# Side-chain swaps in a nanobody against an Acinetobacter SinR family protein

The site on this Acinetobacter SinR family protein posed a mixed chemical problem. A strand with backbone groups open to hydrogen bonding lay among aromatic and aliphatic side chains, with lysines on the flanking helices. A binder had to cover the nonpolar surface while supplying partners for the polar and charged groups.

Target sequence (possibly a single domain of the protein): MAVYSISYDLYKEGQSYEALIKELKSFDSWCHLMKSYWLISTPKSADEIYEKLNKHLDKNDHVLVLQASKDFRGWLSLKGCDWIQEHI

Starting nanobody (VHH): QVQLQESGGGLVQAGGSLRLSCAASGQTFRLNVMGWFRQAPGKEREFVALIDSLDDDIYYADSVQGRFTISRDNAETTVYLQMNSLKPEDTAVYYCAADAVFSEDLLDDFDYWGQGTQVTVSS

Here is the predicted structure of the unmutated complex.
Amino acid sequence: MAVYSISYDLYKEGQSYEALIKELKSFDSWCHLMKSYWLISTPKSADEIYEKLNKHLDKNDHVLVLQASKDFRGWLSLKGCDWIQEHI
Amino acid sequence: QVQLQESGGGLVQAGGSLRLSCAASGQTFRLNVMGWFRQAPGKEREFVALIDSLDDDIYYADSVQGRFTISRDNAETTVYLQMNSLKPEDTAVYYCAADAVFSEDLLDDFDYWGQGTQVTVSS
Repeated sequence: MAVYSISYDLYKEGQSYEALIKELKSFDSWCHLMKSYWLISTPKSADEIYEKLNKHLDKNDHVLVLQASKDFRGWLSLKGCDWIQEHI
Repeated sequence: QVQLQESGGGLVQAGGSLRLSCAASGQTFRLNVMGWFRQAPGKEREFVALIDSLDDDIYYADSVQGRFTISRDNAETTVYLQMNSLKPEDTAVYYCAADAVFSEDLLDDFDYWGQGTQVTVSS
């Protein structure tokens, strides 16, 4: 299991945004931390995660999948911090 | 310190309506998820309704679907629960709950809770 950060910038939101959200919630564990920023915990690779998300995106959309490390710092809610510490 | 204050509870006859309000204060983060739970005497607390501003989505327990409506004000500091067609089974203490993030287990453990407001539905 590894934790990945997922960030995106969608040119137009709508029905494809709903499909992306459903895909993100299909991973083993997930945390919607900020509007366009998620953390997931999964045995999948970054490439595998990207392929699942890319089905719902077009070429004007931007997505980054990056594996998180234990070295993090932020100003977050208790729930957000607890999720990170529990899974990372 | 985040504080949640419920209001609008009371005694109402079956078939009647009540509107609950919950005002948030003291938060240093946007409370993106707000909702309502209830607990009847001798029962476990149960989920009622949730509004999630991260996804712009709303969830209801099956027992209240079609009768209750959750909403938020534009400033996202107050959540409302419009309760219509009330039944004696809706009698409970209603609690407001809130969090900044949504995760797969949020409904089991919200970080912020109100003190509760009593709703009593007489037959």

All structures and outcomes here were computed, and no affinity was measured. Residues are numbered sequentially along each chain, not by an antibody scheme.

In the starting model, the binder's CDR3 ran along the target strand, where F102 and E104 made backbone hydrogen bonds to the target's H32 and W30. Binder D109 and D111 formed salt bridges with target K79, and CDR2 met target K25, H32, M34 and K35. Each mutant was built on the best design so far, the incumbent, and compared with it.

## D57->F and S103->Y

Together, D57->F in CDR2 and S103->Y in CDR3 greatly strengthened predicted binding, and this mutant became the incumbent. D57 had made no steady contact, whereas F57 packed on the target's Y17 and I21. S103 had touched only target C31, and Y103 also reached K79 and W83. Binder D55 gained a hydrogen bond to target Y8. Both rings plausibly covered more nonpolar surface, but their contributions could not be separated.

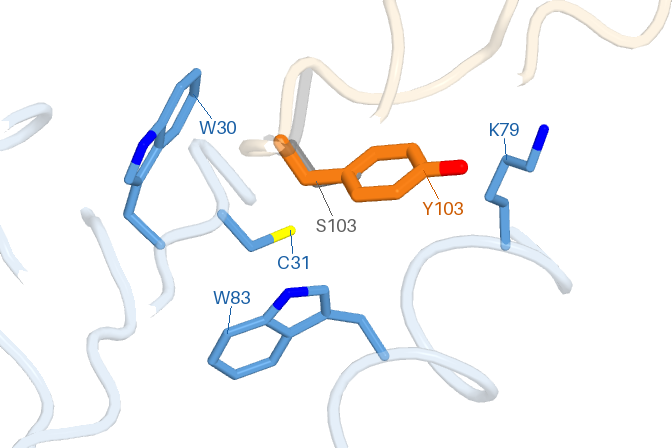
S103->Y is shown near target W30, C31, K79 and W83, with the old side chain gray, the new one orange and target residues blue. These views use one predicted model apiece and draw its polar contacts as dashes; the text goes by what most predictions agree on, which may be fewer bonds.

## E104->L

Introduced into CDR3, E104->L was a large setback for predicted binding and was discarded. The glutamate had hydrogen-bonded to the target's S29, W83 and W30 backbone, and packed on S29 and W30. With leucine, the complex could not be modelled with confidence. Leucine has no polar side-chain atoms, so the lost hydrogen bonds were the likely cause.

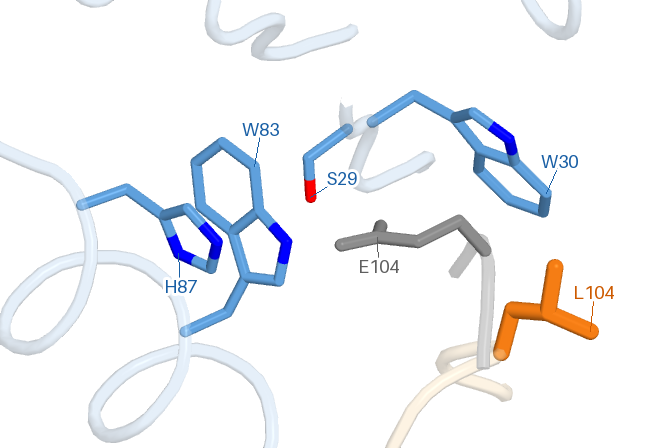
E104->L is shown with target S29, W30, W83 and H87.

## Y103->T

Given Y103->T, the mutant was expected to surpass the incumbent in binding, and it took its place. Threonine kept the packing on target C31 and W83 but not on K79. Binder V101 and F102 also lost contact with target G80 and K25, respectively. The gain was not evident from the contacts, although a compact side chain may have fitted better between strand and helix.

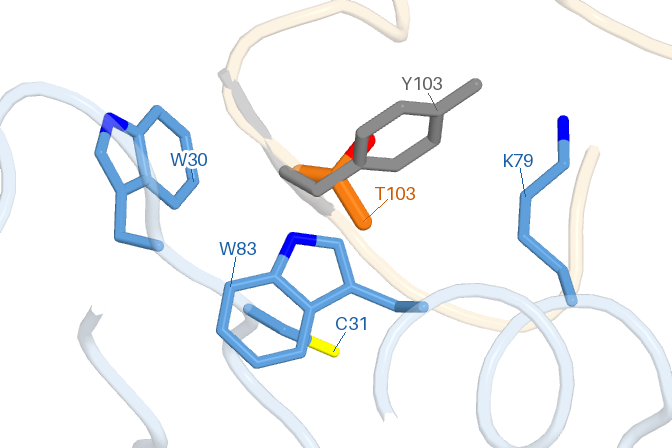
Y103->T is shown with target W30, C31, K79 and W83.

## F102->L and T103->D

The mutant combining F102->L and T103->D in CDR3 was predicted to bind worse and was dropped. L102 still packed on target W30 and kept the backbone bond to H32, while D103 still touched C31 and W83. Binder D52 and F57 even added packing on target H32 and W38, respectively. Losing an aromatic ring or placing a charge against nonpolar residues could each have been responsible.

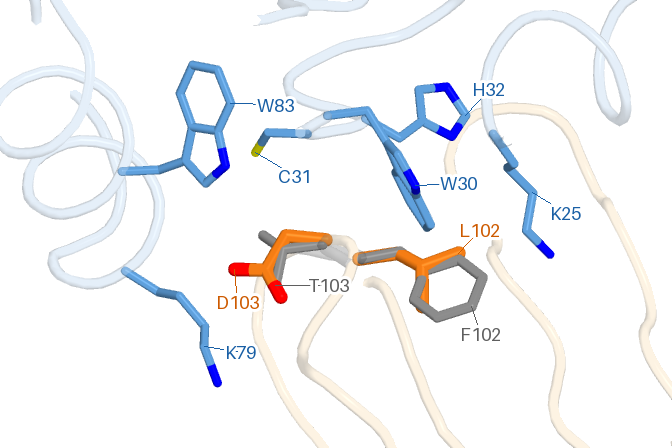
F102->L and T103->D are shown with target K25, W30, C31, H32, K79 and W83.

## D52->A

D52->A in CDR2 sharply weakened predicted binding, so the incumbent stood. The aspartate had hydrogen-bonded to target H32, whereas alanine held no steady contact. Binder D55 exchanged its bonds to target Y8 and the S36 backbone for a salt bridge with K25, and binder F57 left target I21. This suggested that D52 helped position the whole loop.

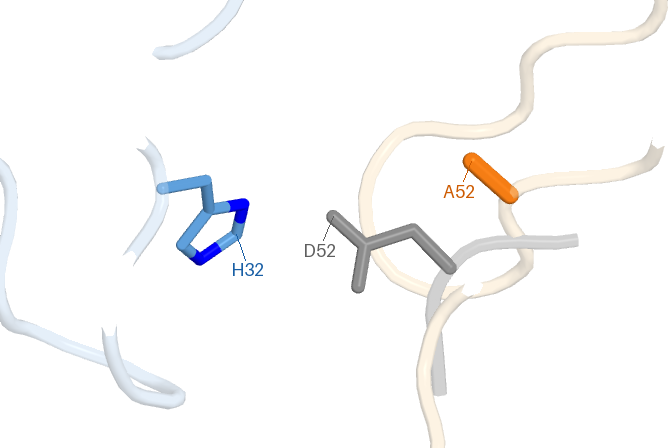
D52->A is shown with target H32.

## T103->G

T103->G was a major setback for modelled binding and was not kept. Threonine had packed on target C31 and W83, and the glycine mutant yielded no reliable complex. Removing the side chain probably left a gap and loosened the CDR3 backbone where it paired with the target strand.

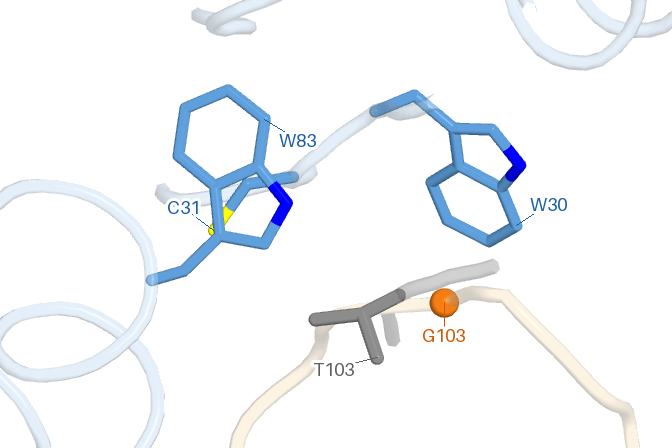
T103->G is shown with target W30, C31 and W83.

## F57->G and L106->Y

With F57->G in CDR2 and L106->Y in CDR3, the mutant was expected to fall far short of the incumbent, which was retained. F57 had packed on target I21 and H32, and L106 had only grazed target K79. Neither replacement made a steady contact. Binder D52 and D55 lost their hydrogen bonds to target H32, and D55 instead met I21 and K25. Loss of the ring was the more obvious suspect, but the swaps were not tested apart.

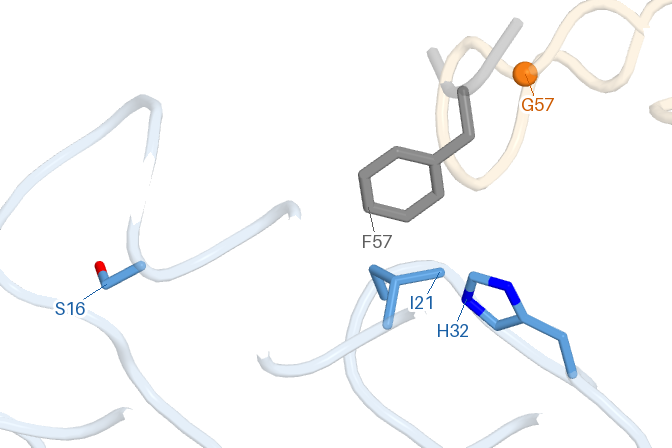
F57->G is shown with target S16, I21 and H32.

## D109->G

The D109->G mutant in CDR3 bound far worse in the prediction and was set aside. D109 had held target K79 through a salt bridge and a backbone hydrogen bond, while glycine scarcely reached it. Binder D55 also lost hydrogen bonds to target Y8, H32 and S36. New contacts with target E18 and K25 did not compensate, which suggested that the charge pair was an important anchor.

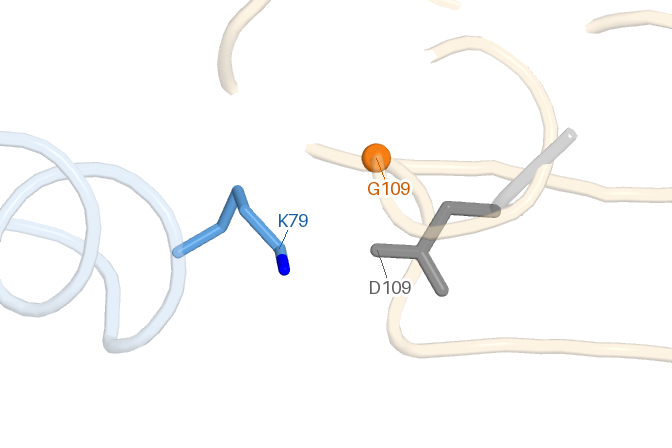
D109->G is shown with target K79.

## D52->S and F110->Y

D52->S in CDR2, paired with F110->Y in CDR3, weakened predicted binding, and neither was carried forward. Serine did not keep the hydrogen bond to target H32, and Y110 lost the marginal contact that F110 had with target K79. The binder shifted, with its F29 and D99 meeting target S77 and its D55 trading hydrogen bonds for a salt bridge with target K25. Serine may have been too short to reach the histidine, though the second swap clouded that reading.

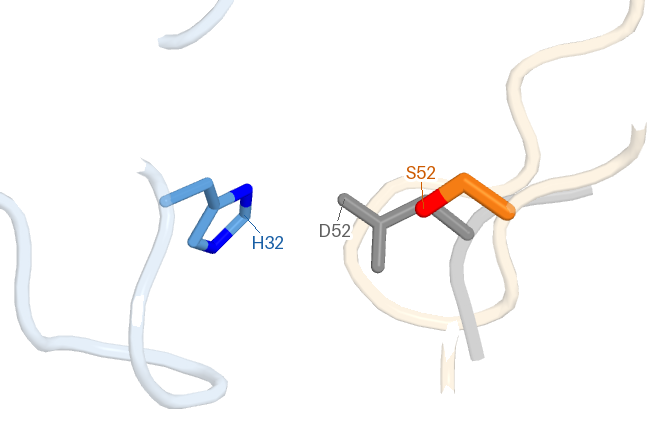
D52->S is shown with target H32.

## D52->L

In the models, D52->L was a severe setback for binding, and the incumbent remained. No dependable binding geometry emerged. Leucine resembles aspartate in shape but cannot accept a hydrogen bond from target H32, so filling the space was apparently not enough.

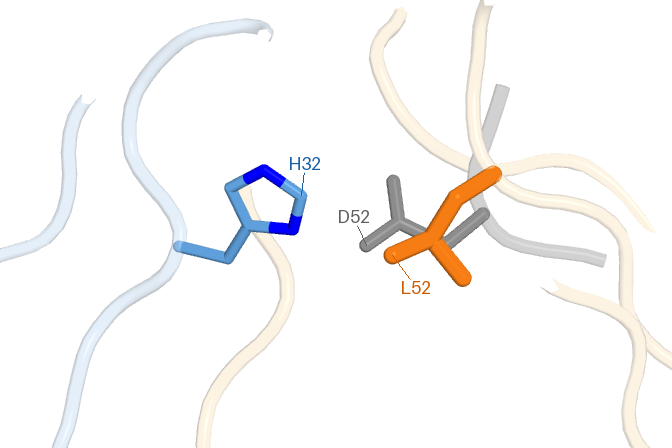
D52->L is shown with target H32.

## D52->Y

Given D52->Y, the mutant was expected to bind far less well than the incumbent and was rejected. Again, the complex could not be placed with confidence. Tyrosine can form hydrogen bonds, but its hydroxyl sits at the end of a bulky ring and probably could not substitute for a short carboxylate beside target H32.

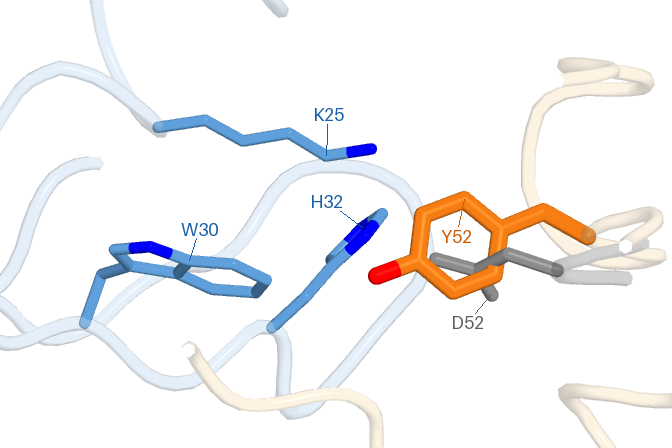
D52->Y is shown with target K25, W30 and H32.

## F102->H

The F102->H mutant was dropped, with weaker predicted binding. Histidine preserved the packing on target W30 and the backbone bond to H32. However, CDR2 rearranged: binder D52 and D55 lost their hydrogen bonds to target H32, while binder S53 gained one to target K35. Taken with the earlier leucine mutant, this hinted that a large, nonpolar ring suited the surface of W30 best.

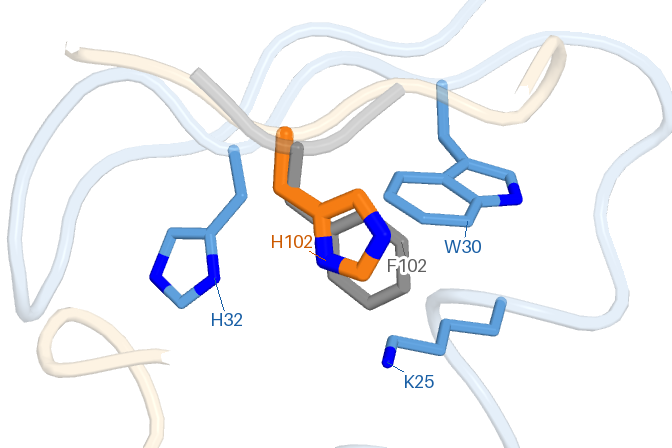
F102->H is shown with target K25, W30 and H32.

## F57->D and D111->Y

F57->D in CDR2 and D111->Y in CDR3 together greatly weakened computed binding, leaving the incumbent in place. The restored D57 formed a salt bridge with target K25 instead of packing on I21 and H32. Y111 gave up the salt bridge to target K79, packed on L78, K79 and D82, and hydrogen-bonded to D82. Binder D52 also lost its bond to target H32. The new contacts evidently did not offset the losses, but the cost could not be assigned to either swap.

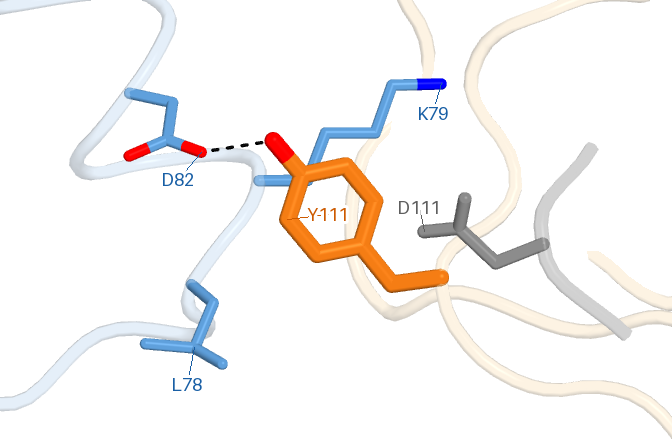
D111->Y is shown with target L78, K79 and D82.

## T103->I

T103->I was a setback for predicted binding and was not adopted. Isoleucine kept the contacts with target C31 and W83 and added K79, as tyrosine had. Binder F102 gained packing on target K25, while binder F57 lost it on target H32. Because isoleucine shares threonine's branching, the extra bulk or the missing hydroxyl was the likely drawback.

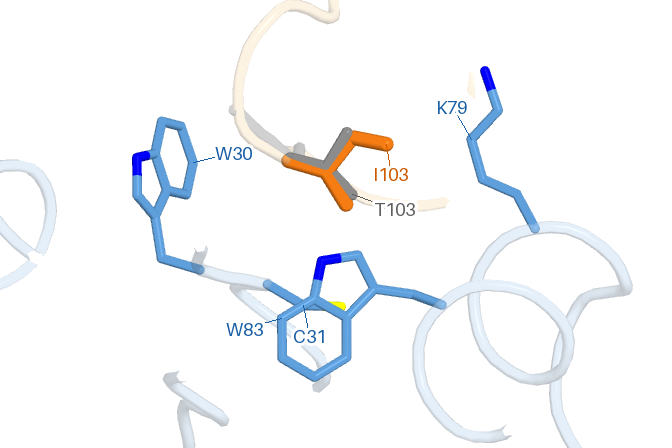
T103->I is shown with target W30, C31, K79 and W83.

## T103->S

With T103->S, the mutant was expected to trail the incumbent in binding, so threonine stayed. Serine touched target C31 but no longer W83, and binder D55 lost its hydrogen bonds to target Y8, H32 and S36. Threonine's methyl group appeared to supply the reach to the tryptophan without the bulk of isoleucine or tyrosine.

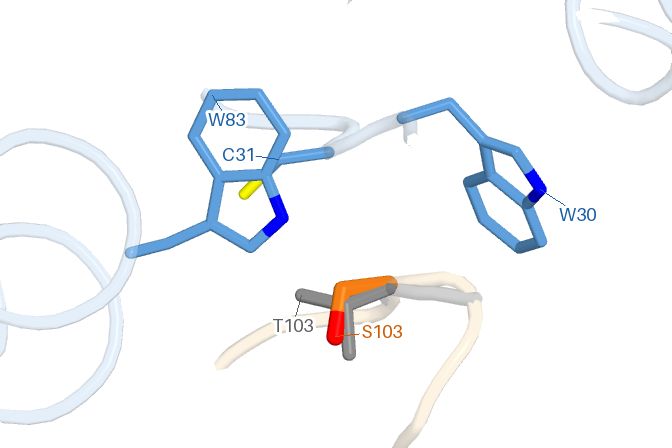
T103->S is shown with target W30, C31 and W83.

## A100->T

The A100->T mutant in CDR3 was predicted to bind better and became the incumbent. Alanine had only brushed target S77, whereas threonine packed on it and formed a hydrogen bond. Binder F29 in CDR1 also settled onto the target loop at W75, L76 and S77. These gains appeared to outweigh the lost contacts of binder D55 with target S36 and binder F57 with target H32.

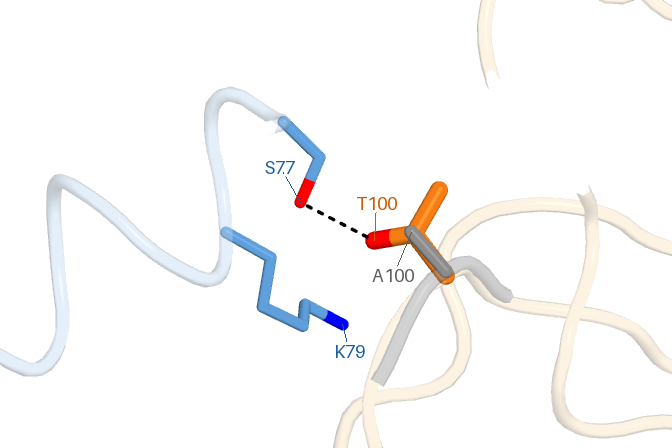
A100->T is shown with target S77 and K79.

## R30->S

R30->S in CDR1 sharply weakened predicted binding and was discarded. Neither side chain contacted the target steadily, so direct contacts did not explain the result. The neighbouring binder residue F29, however, lost its packing on target W75, L76 and S77. The arginine may have supported the shape of CDR1.

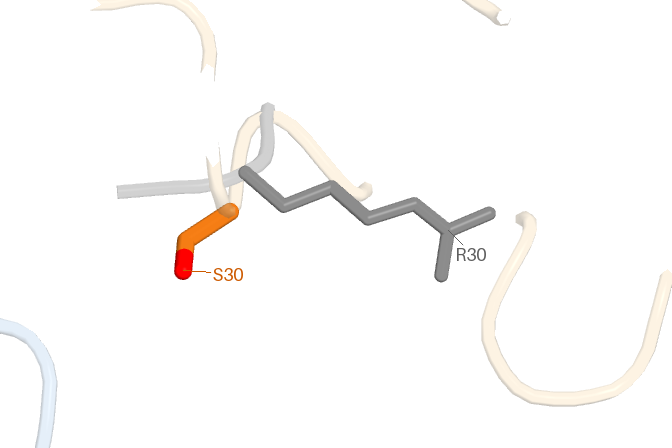
R30->S is shown, with no target residue close enough to be drawn.

## The final design and what the site favored

The best design overall carried D57->F, A100->T and S103->T. Its interface was modelled with confidence, and it was predicted to bind far better than the starting nanobody.

Final sequence: QVQLQESGGGLVQAGGSLRLSCAASGQTFRLNVMGWFRQAPGKEREFVALIDSLDDFIYYADSVQGRFTISRDNAETTVYLQMNSLKPEDTAVYYCAADTVFTEDLLDDFDYWGQGTQVTVSS

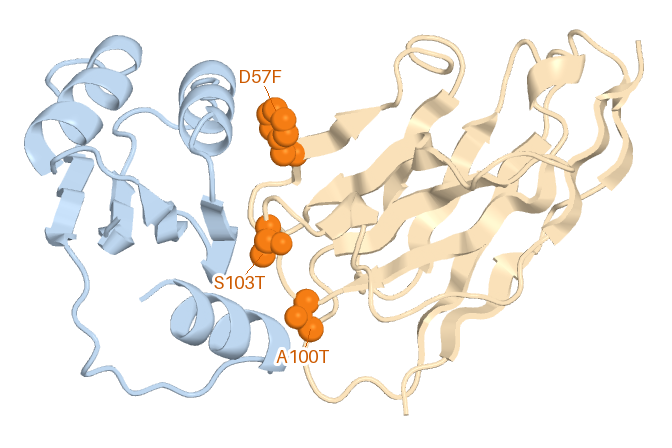
The final complex is shown with the target pale blue, the binder pale orange and the side chains that differ from the start as orange spheres.

The predictions favored a CDR3 paired with the target strand, with phenylalanine at 102 against target W30 and glutamate at 104 bonding to target S29 and W83. Between them, position 103 did best with threonine, which spanned target C31 and W83; both smaller and larger residues fared worse. Threonine was also favored at 100, as a partner for target S77. Target K79 was held by binder aspartates 99, 109 and 111, of which only D109 was tested alone.

In CDR2, the models favored aspartate at 52, facing target H32, and phenylalanine at 57 over target I21, although the evidence for the latter came from paired swaps. In CDR1, they favored keeping R30 beside F29, which lay on the target's W75–S77 loop.

The predictions argued against replacing the carboxylates at 52, 104 or 109 with nonpolar residues or glycine, and against removing the side chain at 103. They also cautioned against judging a swap by direct contacts alone, since added contacts often accompanied weaker predicted binding, and a residue with no steady contact still mattered.